# Side-chain swaps in a minibinder against ClpA

The target is the ATP-dependent Clp protease ATP-binding subunit ClpA from Actinomycetes.

Target sequence: MFERFTKDARSAVVDAQQVARHAHSDQIDSRHLLVALAECAGPARTALADGGVDTAALVESARARIEAGDALDPAALAAVGIDLDEVTRATEATFGEGALARAGRTLRGRRKHIPFTPDAKKSLELALREAIRLGSKEIHGGHLLLGLTRGESPARTLLSDAGADVDRVRHLAEGSSRAA

Starting binder sequence: SEAEELDRLEYRRARRRARRLRRRDGEDVAGVSDEDAIQFYRTMFRALAEGSDPEYEPGADWETPEDLEDEDDD

Co-folded model of the target and the binder:
Amino acid sequence: MFERFTKDARSAVVDAQQVARHAHSDQIDSRHLLVALAECAGPARTALADGGVDTAALVESARARIEAGDALDPAALAAVGIDLDEVTRATEATFGEGALARAGRTLRGRRKHIPFTPDAKKSLELALREAIRLGSKEIHGGHLLLGLTRGESPARTLLSDAGADVDRVRHLAEGSSRAA
Amino acid sequence: SEAEELDRLEYRRARRRARRLRRRDGEDVAGVSDEDAIQFYRTMFRALAEGSDPEYEPGADWETPEDLEDEDDD
Repeated sequence: MFERFTKDARSAVVDAQQVARHAHSDQIDSRHLLVALAECAGPARTALADGGVDTAALVESARARIEAGDALDPAALAAVGIDLDEVTRATEATFGEGALARAGRTLRGRRKHIPFTPDAKKSLELALREAIRLGSKEIHGGHLLLGLTRGESPARTLLSDAGADVDRVRHLAEGSSRAA
Repeated sequence: SEAEELDRLEYRRARRRARRLRRRDGEDVAGVSDEDAIQFYRTMFRALAEGSDPEYEPGADWETPEDLEDEDDD
């Protein structure tokens, strides 16, 4: 039993590994944490739903974007100019999306620990700050949602792209974090 | 014992990260005690271990070679 995390917050951190494995990701970023939070009943899902977010649609969209990977970031591709990414795309065009990553996982086993990105780690640390700011003795899913959206993050971008009013969602999460 | 050694390693990793958290903000981490930050990281590392294979040491991916050097605070 983790004394500083409630069950939903702990589950989101634990389940982010499964989100990443399902998507064949090499790293866990704030998007994986958002998916895990949205799939777990608790203050974060409540704040999303009360803010008008269709959480099932958000999860489906987020999973699809995660599986598409960084290969869909044309600014990064243009900046590099060369082309491990083009080899990946050609392989995926021929054999289906994610084929190269899946082949690598099959060879190494799918249980390997997937590391968190610096931005995901920062989001978790900001959740601690949000819990303290709000006077909470524990960190729950609402605090994680606030941490994921406090600054720029892939998770905040996903919410905005889904049409969410992120400030509204954050306001609702603050209320859920205090109302027990 | 093995369990005691793993707990001490976890505590040391948590304390290192807690010190960095308290230093990284341009405003000192007002309202975050050392004990709260350490407990946060210990809980986090245990959750990460549950989501990972049994061989993964709690908190190992939060310590890189860069994290083990004397770090510039900014």

All structures and binding changes described here are computational predictions, not measurements.

## L21K and G51Y

Binder Leu21, in helix 1, rests against target Glu125, while binder Gly51, in helix 2, makes a backbone hydrogen bond to target Arg21. Introduced together, L21K and G51Y give a lower predicted affinity. The mutant cannot be placed reliably on the target, and neither swap can be blamed alone. The starting sequence remains the working design.

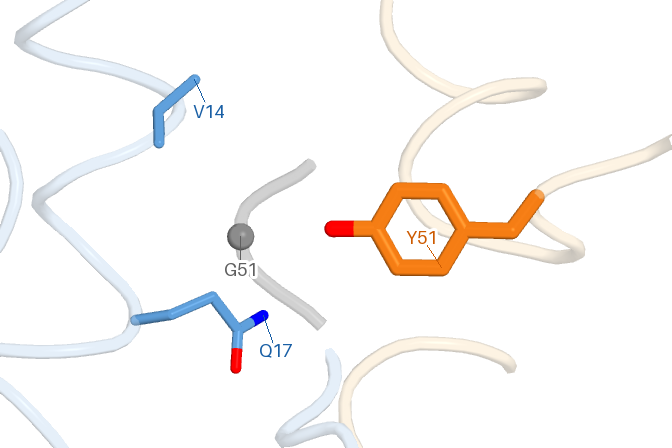
G51Y is overlaid on the earlier pose, with the old side chain in gray, the new one in orange, and target Val14 and Gln17 in blue. Only one of the repeated predictions is pictured each time, with dashes for its possible hydrogen bonds; the text goes by what most predictions agree on, which may be fewer bonds.

## R24K

Binder Arg24, in helix 1, forms a salt bridge with target Glu125. R24K is predicted to be neutral for binding and is not kept. Lysine finds no lasting partner, which suggests that this bridge is dispensable, perhaps because binder Arg17 also pairs with the glutamate.

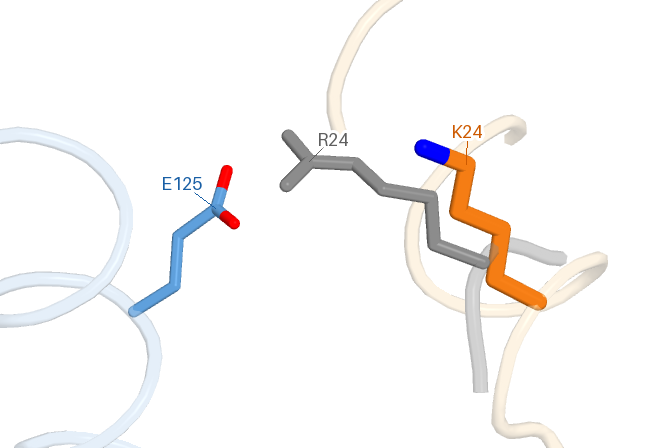
R24K is shown with target Glu125.

## V32D

Binder Val32, in the loop between the helices, lies against target Ile132. V32D likely makes a looser binder than the working design and is dropped. No dependable pose emerges, but a carboxylate is plausibly a poor neighbor for a nonpolar isoleucine.

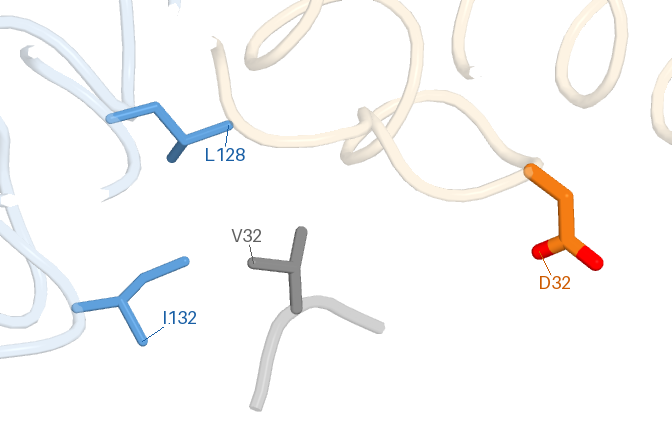
V32D is overlaid on the earlier pose near target Leu128 and Ile132.

## Q39E

Binder Gln39, in helix 2, contacts target Arg4. After Q39E, predicted binding improves, and this mutant becomes the working design. Glutamate keeps the contact and may benefit from the arginine's positive charge, although no salt bridge forms between them. Changes in the loop may also contribute: binder Asp28 gains a salt bridge to target Arg129, and binder Val29 meets target Ile132.

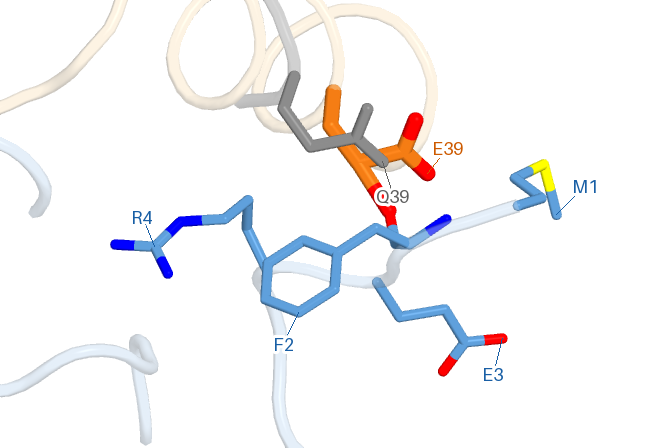
Q39E is shown with target Met1, Phe2, Glu3 and Arg4.

## D28T and G31Q

In the binder's loop, Asp28 pairs with target Arg129, and Gly31 grazes target Ile132. When D28T and G31Q are modeled, the complex is destabilized, so neither is kept. The new contacts are uncertain. Loss of the charge pair or of glycine's backbone freedom could be responsible.

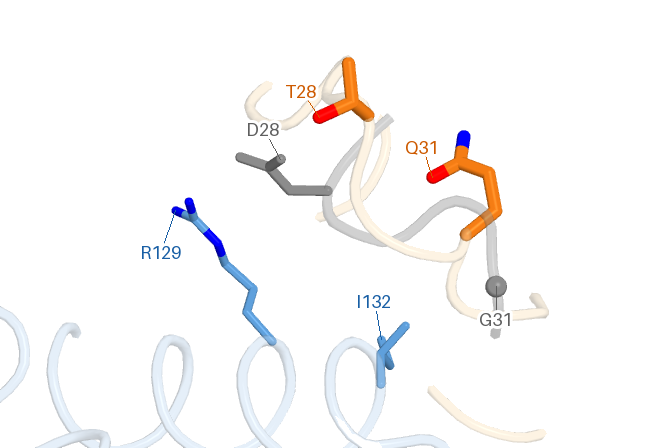
D28T and G31Q are overlaid on the earlier pose near target Arg129 and Ile132.

## A47R

Binder Ala47, in helix 2, sits against target Val13. The predicted grip of the A47R mutant loosens sharply, and alanine stays. The model finds no convincing arrangement, probably because a long, charged side chain cannot fit where a methyl group meets the target helix.

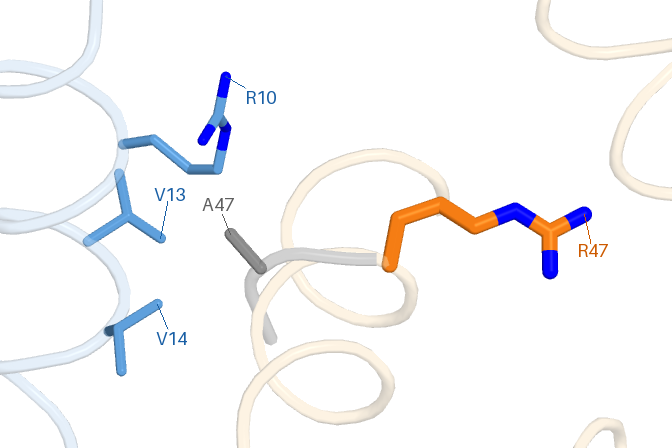
A47R is overlaid on the earlier pose near target Arg10, Val13 and Val14.

## T43N

Binder Thr43, in helix 2, touches target Phe5. Introduced into the binder, T43N compromises the computed affinity and is set aside. Asparagine still reaches the ring, while other contacts shift, including the loss of binder Val29 from target Ile132. Threonine's methyl group may suit an aromatic surface better than a polar amide does.

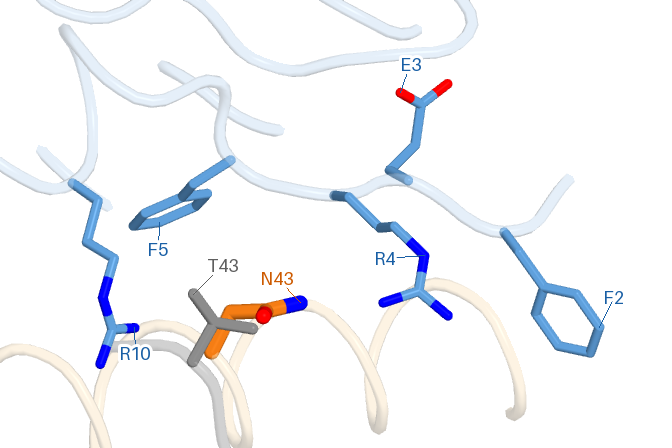
T43N is shown with target Phe2, Glu3, Arg4, Phe5 and Arg10.

## Y41T

Binder Tyr41, in helix 2, lies against target Glu125 and hydrogen-bonds to it. Y41T is predicted to be highly detrimental to binding, so tyrosine is retained. The mutant has no reliable pose. Threonine also carries a hydroxyl, but is presumably too short to reproduce either the bond or the ring's packing.

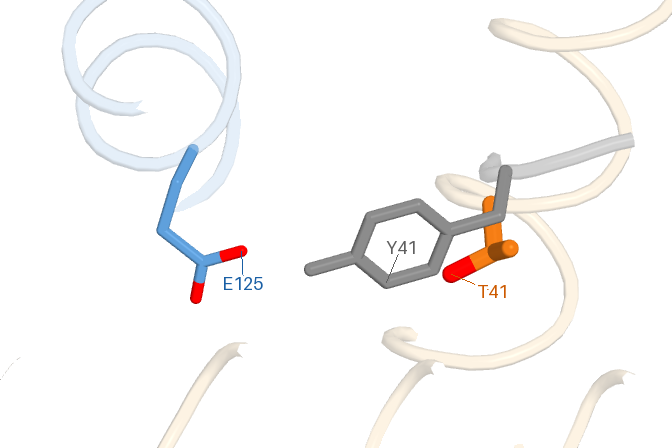
Y41T is shown with target Glu125.

## E50R

In the working design, binder Glu50 of helix 2 leans on target Val14. E50R likely makes the binder neither tighter nor looser and is not adopted. Arginine keeps the same contact, suggesting that the aliphatic stem common to both side chains matters more here than their charge.

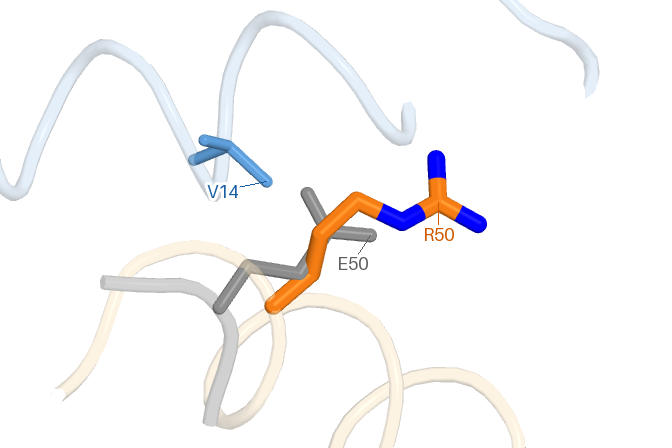
E50R is shown with target Val14.

## M44I

Binder Met44, in helix 2, contacts target Leu124. Computed binding improves after M44I, and the swap joins the working design. Isoleucine holds that contact and adds target Phe5, while binder Phe40 regains contact with target Leu124. The branched, less flexible side chain may fill this hydrophobic patch more snugly.

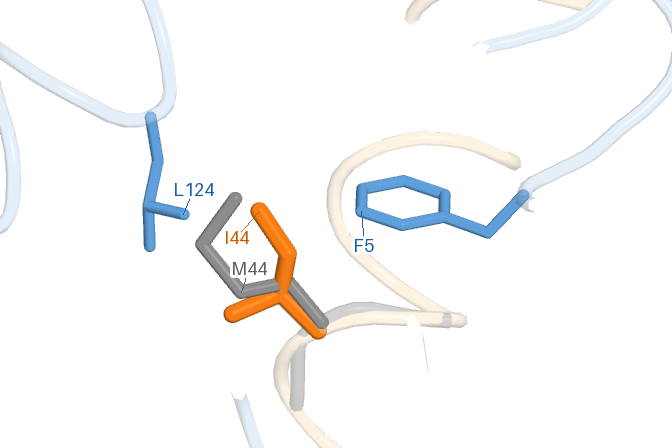
M44I is shown with target Phe5 and Leu124.

## L48Q

Binder Leu48, in helix 2, touches target Val13 and Phe116 and makes a backbone hydrogen bond to target Gln17. With L48Q, the modeled complex is stabilized, and the swap is carried forward. Glutamine stays against target Phe116 and now touches and hydrogen-bonds to target His113. Binder Asp61 leaves that histidine and gains a salt bridge to target Lys121. An amide may suit this partly polar site because it can both pack and bond.

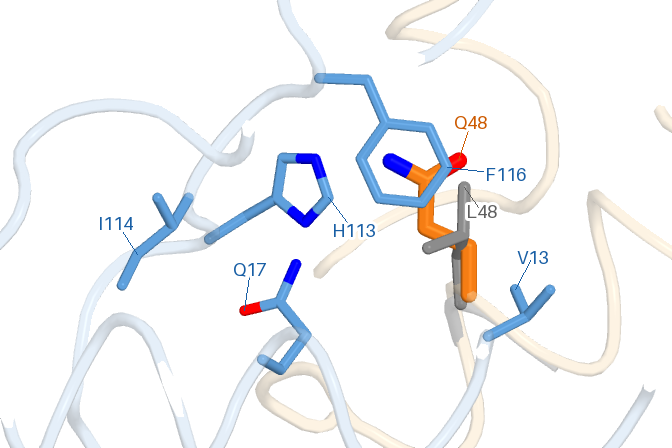
L48Q is shown with target Val13, Gln17, His113, Ile114 and Phe116.

## F40R

Binder Phe40, in helix 2, nestles among target Phe5, Leu124, Glu125, Leu128 and Ile139. The expected grip of the F40R mutant loosens greatly, and the swap is rejected. No trustworthy pose results. Burying a charge in this mostly hydrophobic pocket is probably costly, even with a glutamate nearby.

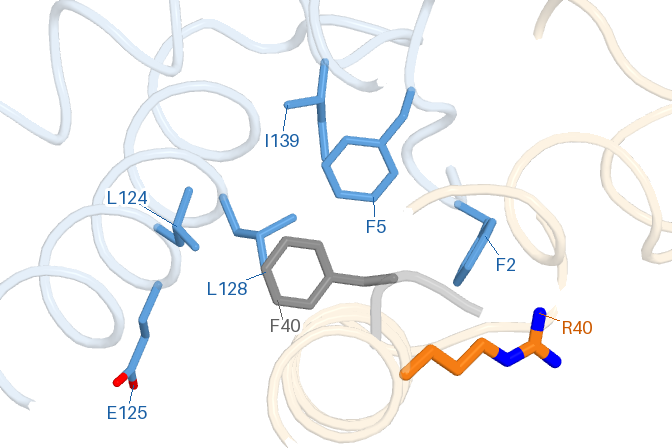
F40R is shown with target Phe2, Phe5, Leu124, Glu125, Leu128 and Ile139.

## D25E and D61W

Binder Asp25, in helix 1, forms a salt bridge with target Arg129. Binder Asp61, in the loop after helix 2, touches target Pro115, bonds to the backbone of target Phe116, and holds target Lys121 through a salt bridge and a backbone hydrogen bond. Together, D25E and D61W give a much lower predicted affinity and are discarded.

Binder Glu25 bridges to target Lys122 and Arg129. Binder Trp61 spreads over target Gln17, His113, Ile114 and Pro115 and bonds to the histidine, but lacks the aspartate's polar links. Their loss may outweigh the added contacts, although the two swaps are not tested separately.

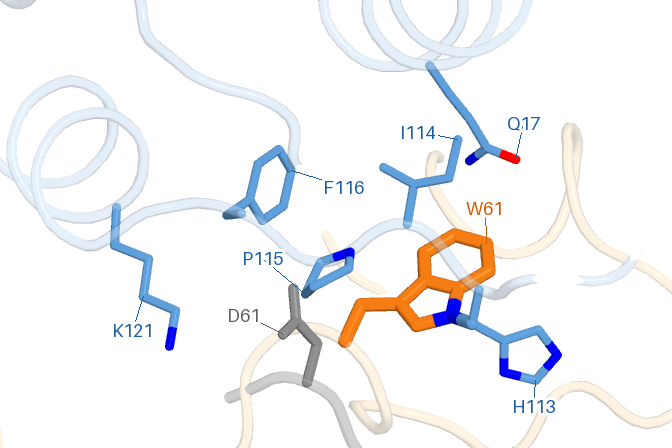
D61W is shown with target Gln17, His113, Ile114, Pro115, Phe116 and Lys121.

## S52N

Binder Ser52, just past helix 2, touches and hydrogen-bonds to target His113. Applied to this binder, S52N is predicted to be neutral, and serine stays. Asparagine preserves both interactions and adds a hydrogen bond to target Arg21, which may gain little over bonding with water.

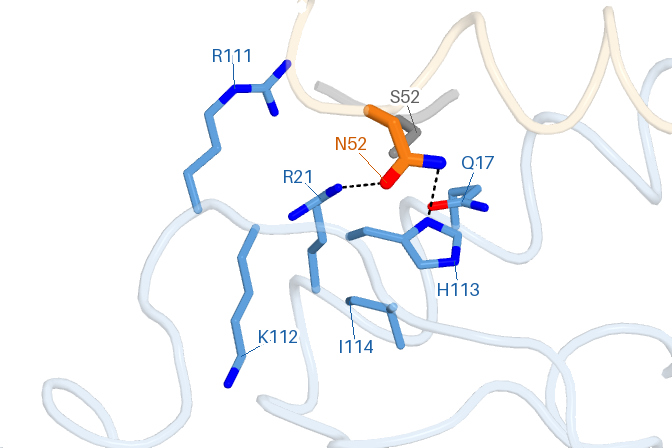
S52N is shown with target Gln17, Arg21 and Arg111 through Ile114.

## S33W and Q48H

Binder Ser33, in the loop between the helices, has no persistent target contact, whereas binder Gln48 bonds to target His113 and packs against it and target Phe116. S33W with Q48H likely makes a far looser binder, and the working design stands. Without a reliable pose, the contacts cannot show whether the bulky tryptophan, the more rigid histidine or both are at fault.

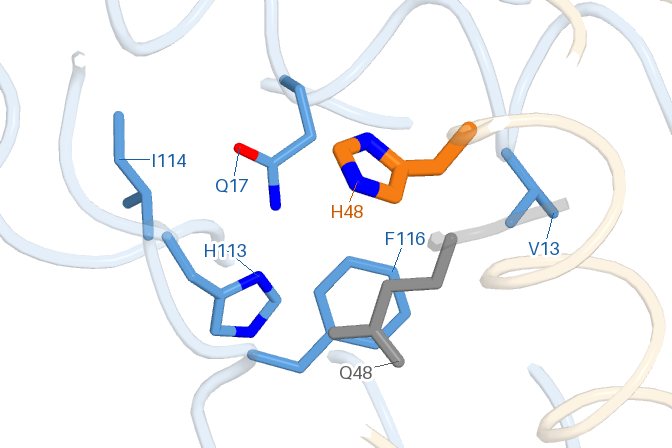
Q48H is overlaid on the earlier pose near target Val13, Gln17, His113, Ile114 and Phe116.

## R17V and D53V

Binder Arg17, in helix 1, forms a salt bridge with target Glu125, and binder Asp53, in the loop after helix 2, hydrogen-bonds to the backbone of target His113. Predicted binding after R17V and D53V is strongly reduced, and both are dropped. The mutant's placement is uncertain. A valine side chain can make neither polar interaction, so either swap could contribute.

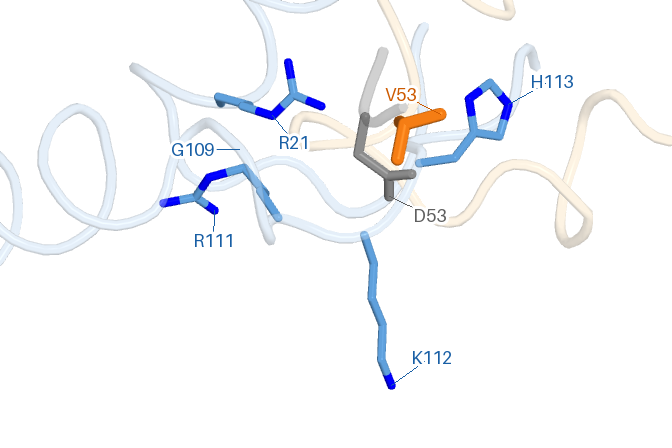
D53V is overlaid on the earlier pose near target Arg21, Gly109, Arg111, Lys112 and His113.

## D25Y and E39Q

Binder Asp25 pairs with target Arg129, while binder Glu39 now only brushes target Glu3. When D25Y and E39Q are modeled, the complex is stabilized, and this mutant becomes the working design. Binder Tyr25 trades the salt bridge for packing across target Glu125, Leu126 and Arg129, and the restored Gln39 remains marginal. Binder Asp61 loses its salt bridge to target Lys121. The ring's broad contact is a plausible source of the gain, but no mutant isolates it.

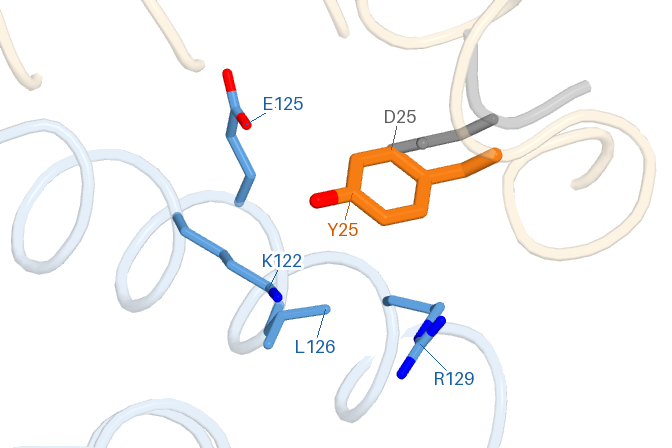
D25Y is shown with target Lys122, Glu125, Leu126 and Arg129.

## R17L

Binder Arg17 still forms its salt bridge with target Glu125. The predicted grip of the R17L mutant neither tightens nor loosens, and arginine is kept. Leucine makes no stable target contact, but binder Arg24 takes over the bridge, which may compensate. This hints that the drop with R17V and D53V arises at position 53, or from valine itself at position 17, more than from the lost bridge.

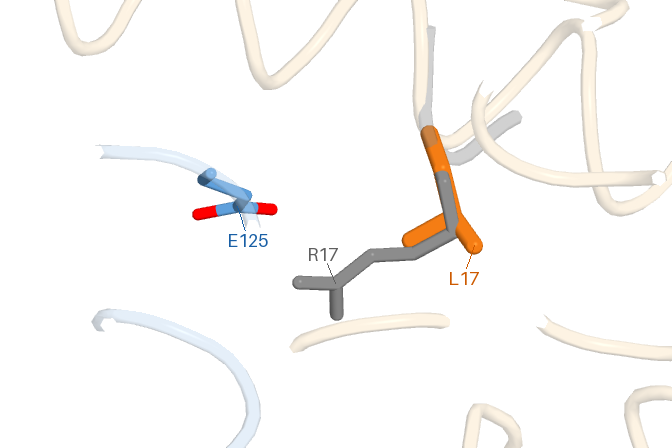
R17L is shown with target Glu125.

## The final design: D25Y, M44I and L48Q

The highest-ranked design carries D25Y, M44I and L48Q, with position 39 back at glutamine. It is predicted to bind far better than the start, and its interface is modeled with confidence.

Final binder sequence: SEAEELDRLEYRRARRRARRLRRRYGEDVAGVSDEDAIQFYRTIFRAQAEGSDPEYEPGADWETPEDLEDEDDD

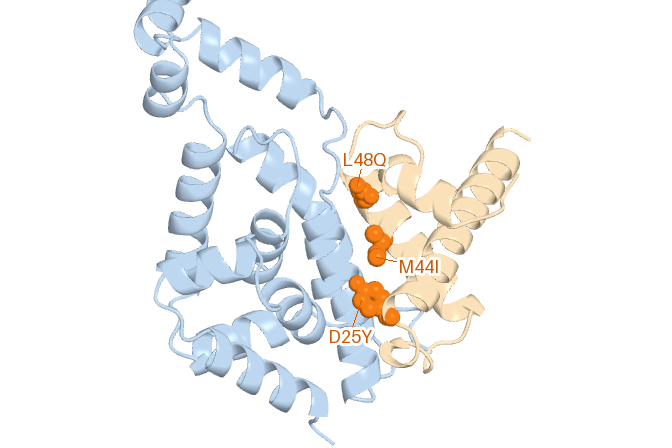
The final complex is shown with the target in pale blue, the binder in pale orange, and the side chains that differ from the start as orange spheres.

## What the predictions favor against ClpA

The predictions favor a closely fitted, largely nonpolar face on binder helix 2. Binder Phe40 and Ile44 cover the patch around target Phe5 and Leu124, with an aromatic ring preferred to arginine at 40 and isoleucine to methionine at 44. Threonine does better than asparagine at 43, and position 47 appears to need a small side chain against target Val13. The same helix benefits from hydrogen-bonding groups with sufficient reach: tyrosine at 41 for target Glu125, and glutamine at 48 beside target His113 and Phe116, although the final model retains only the glutamine's packing.

On one flank, the favored binder places Tyr25 and Asp28 against target Arg129, and nonpolar Val29 and Val32 against target Ile132. On the other, it keeps Gly51, Asp53 and Asp61. The evidence for positions 25, 28, 51, 53 and 61 comes from paired swaps and is less certain, and position 29 is untested.

The changes to avoid are those that put charge on nonpolar contacts, as at binder positions 32, 40 and 47, or that shorten binder Tyr41. The single swaps at 17, 24, 50 and 52 leave predicted binding about the same, so one salt bridge or hydrogen bond more or fewer is not by itself a sign of a better or worse design.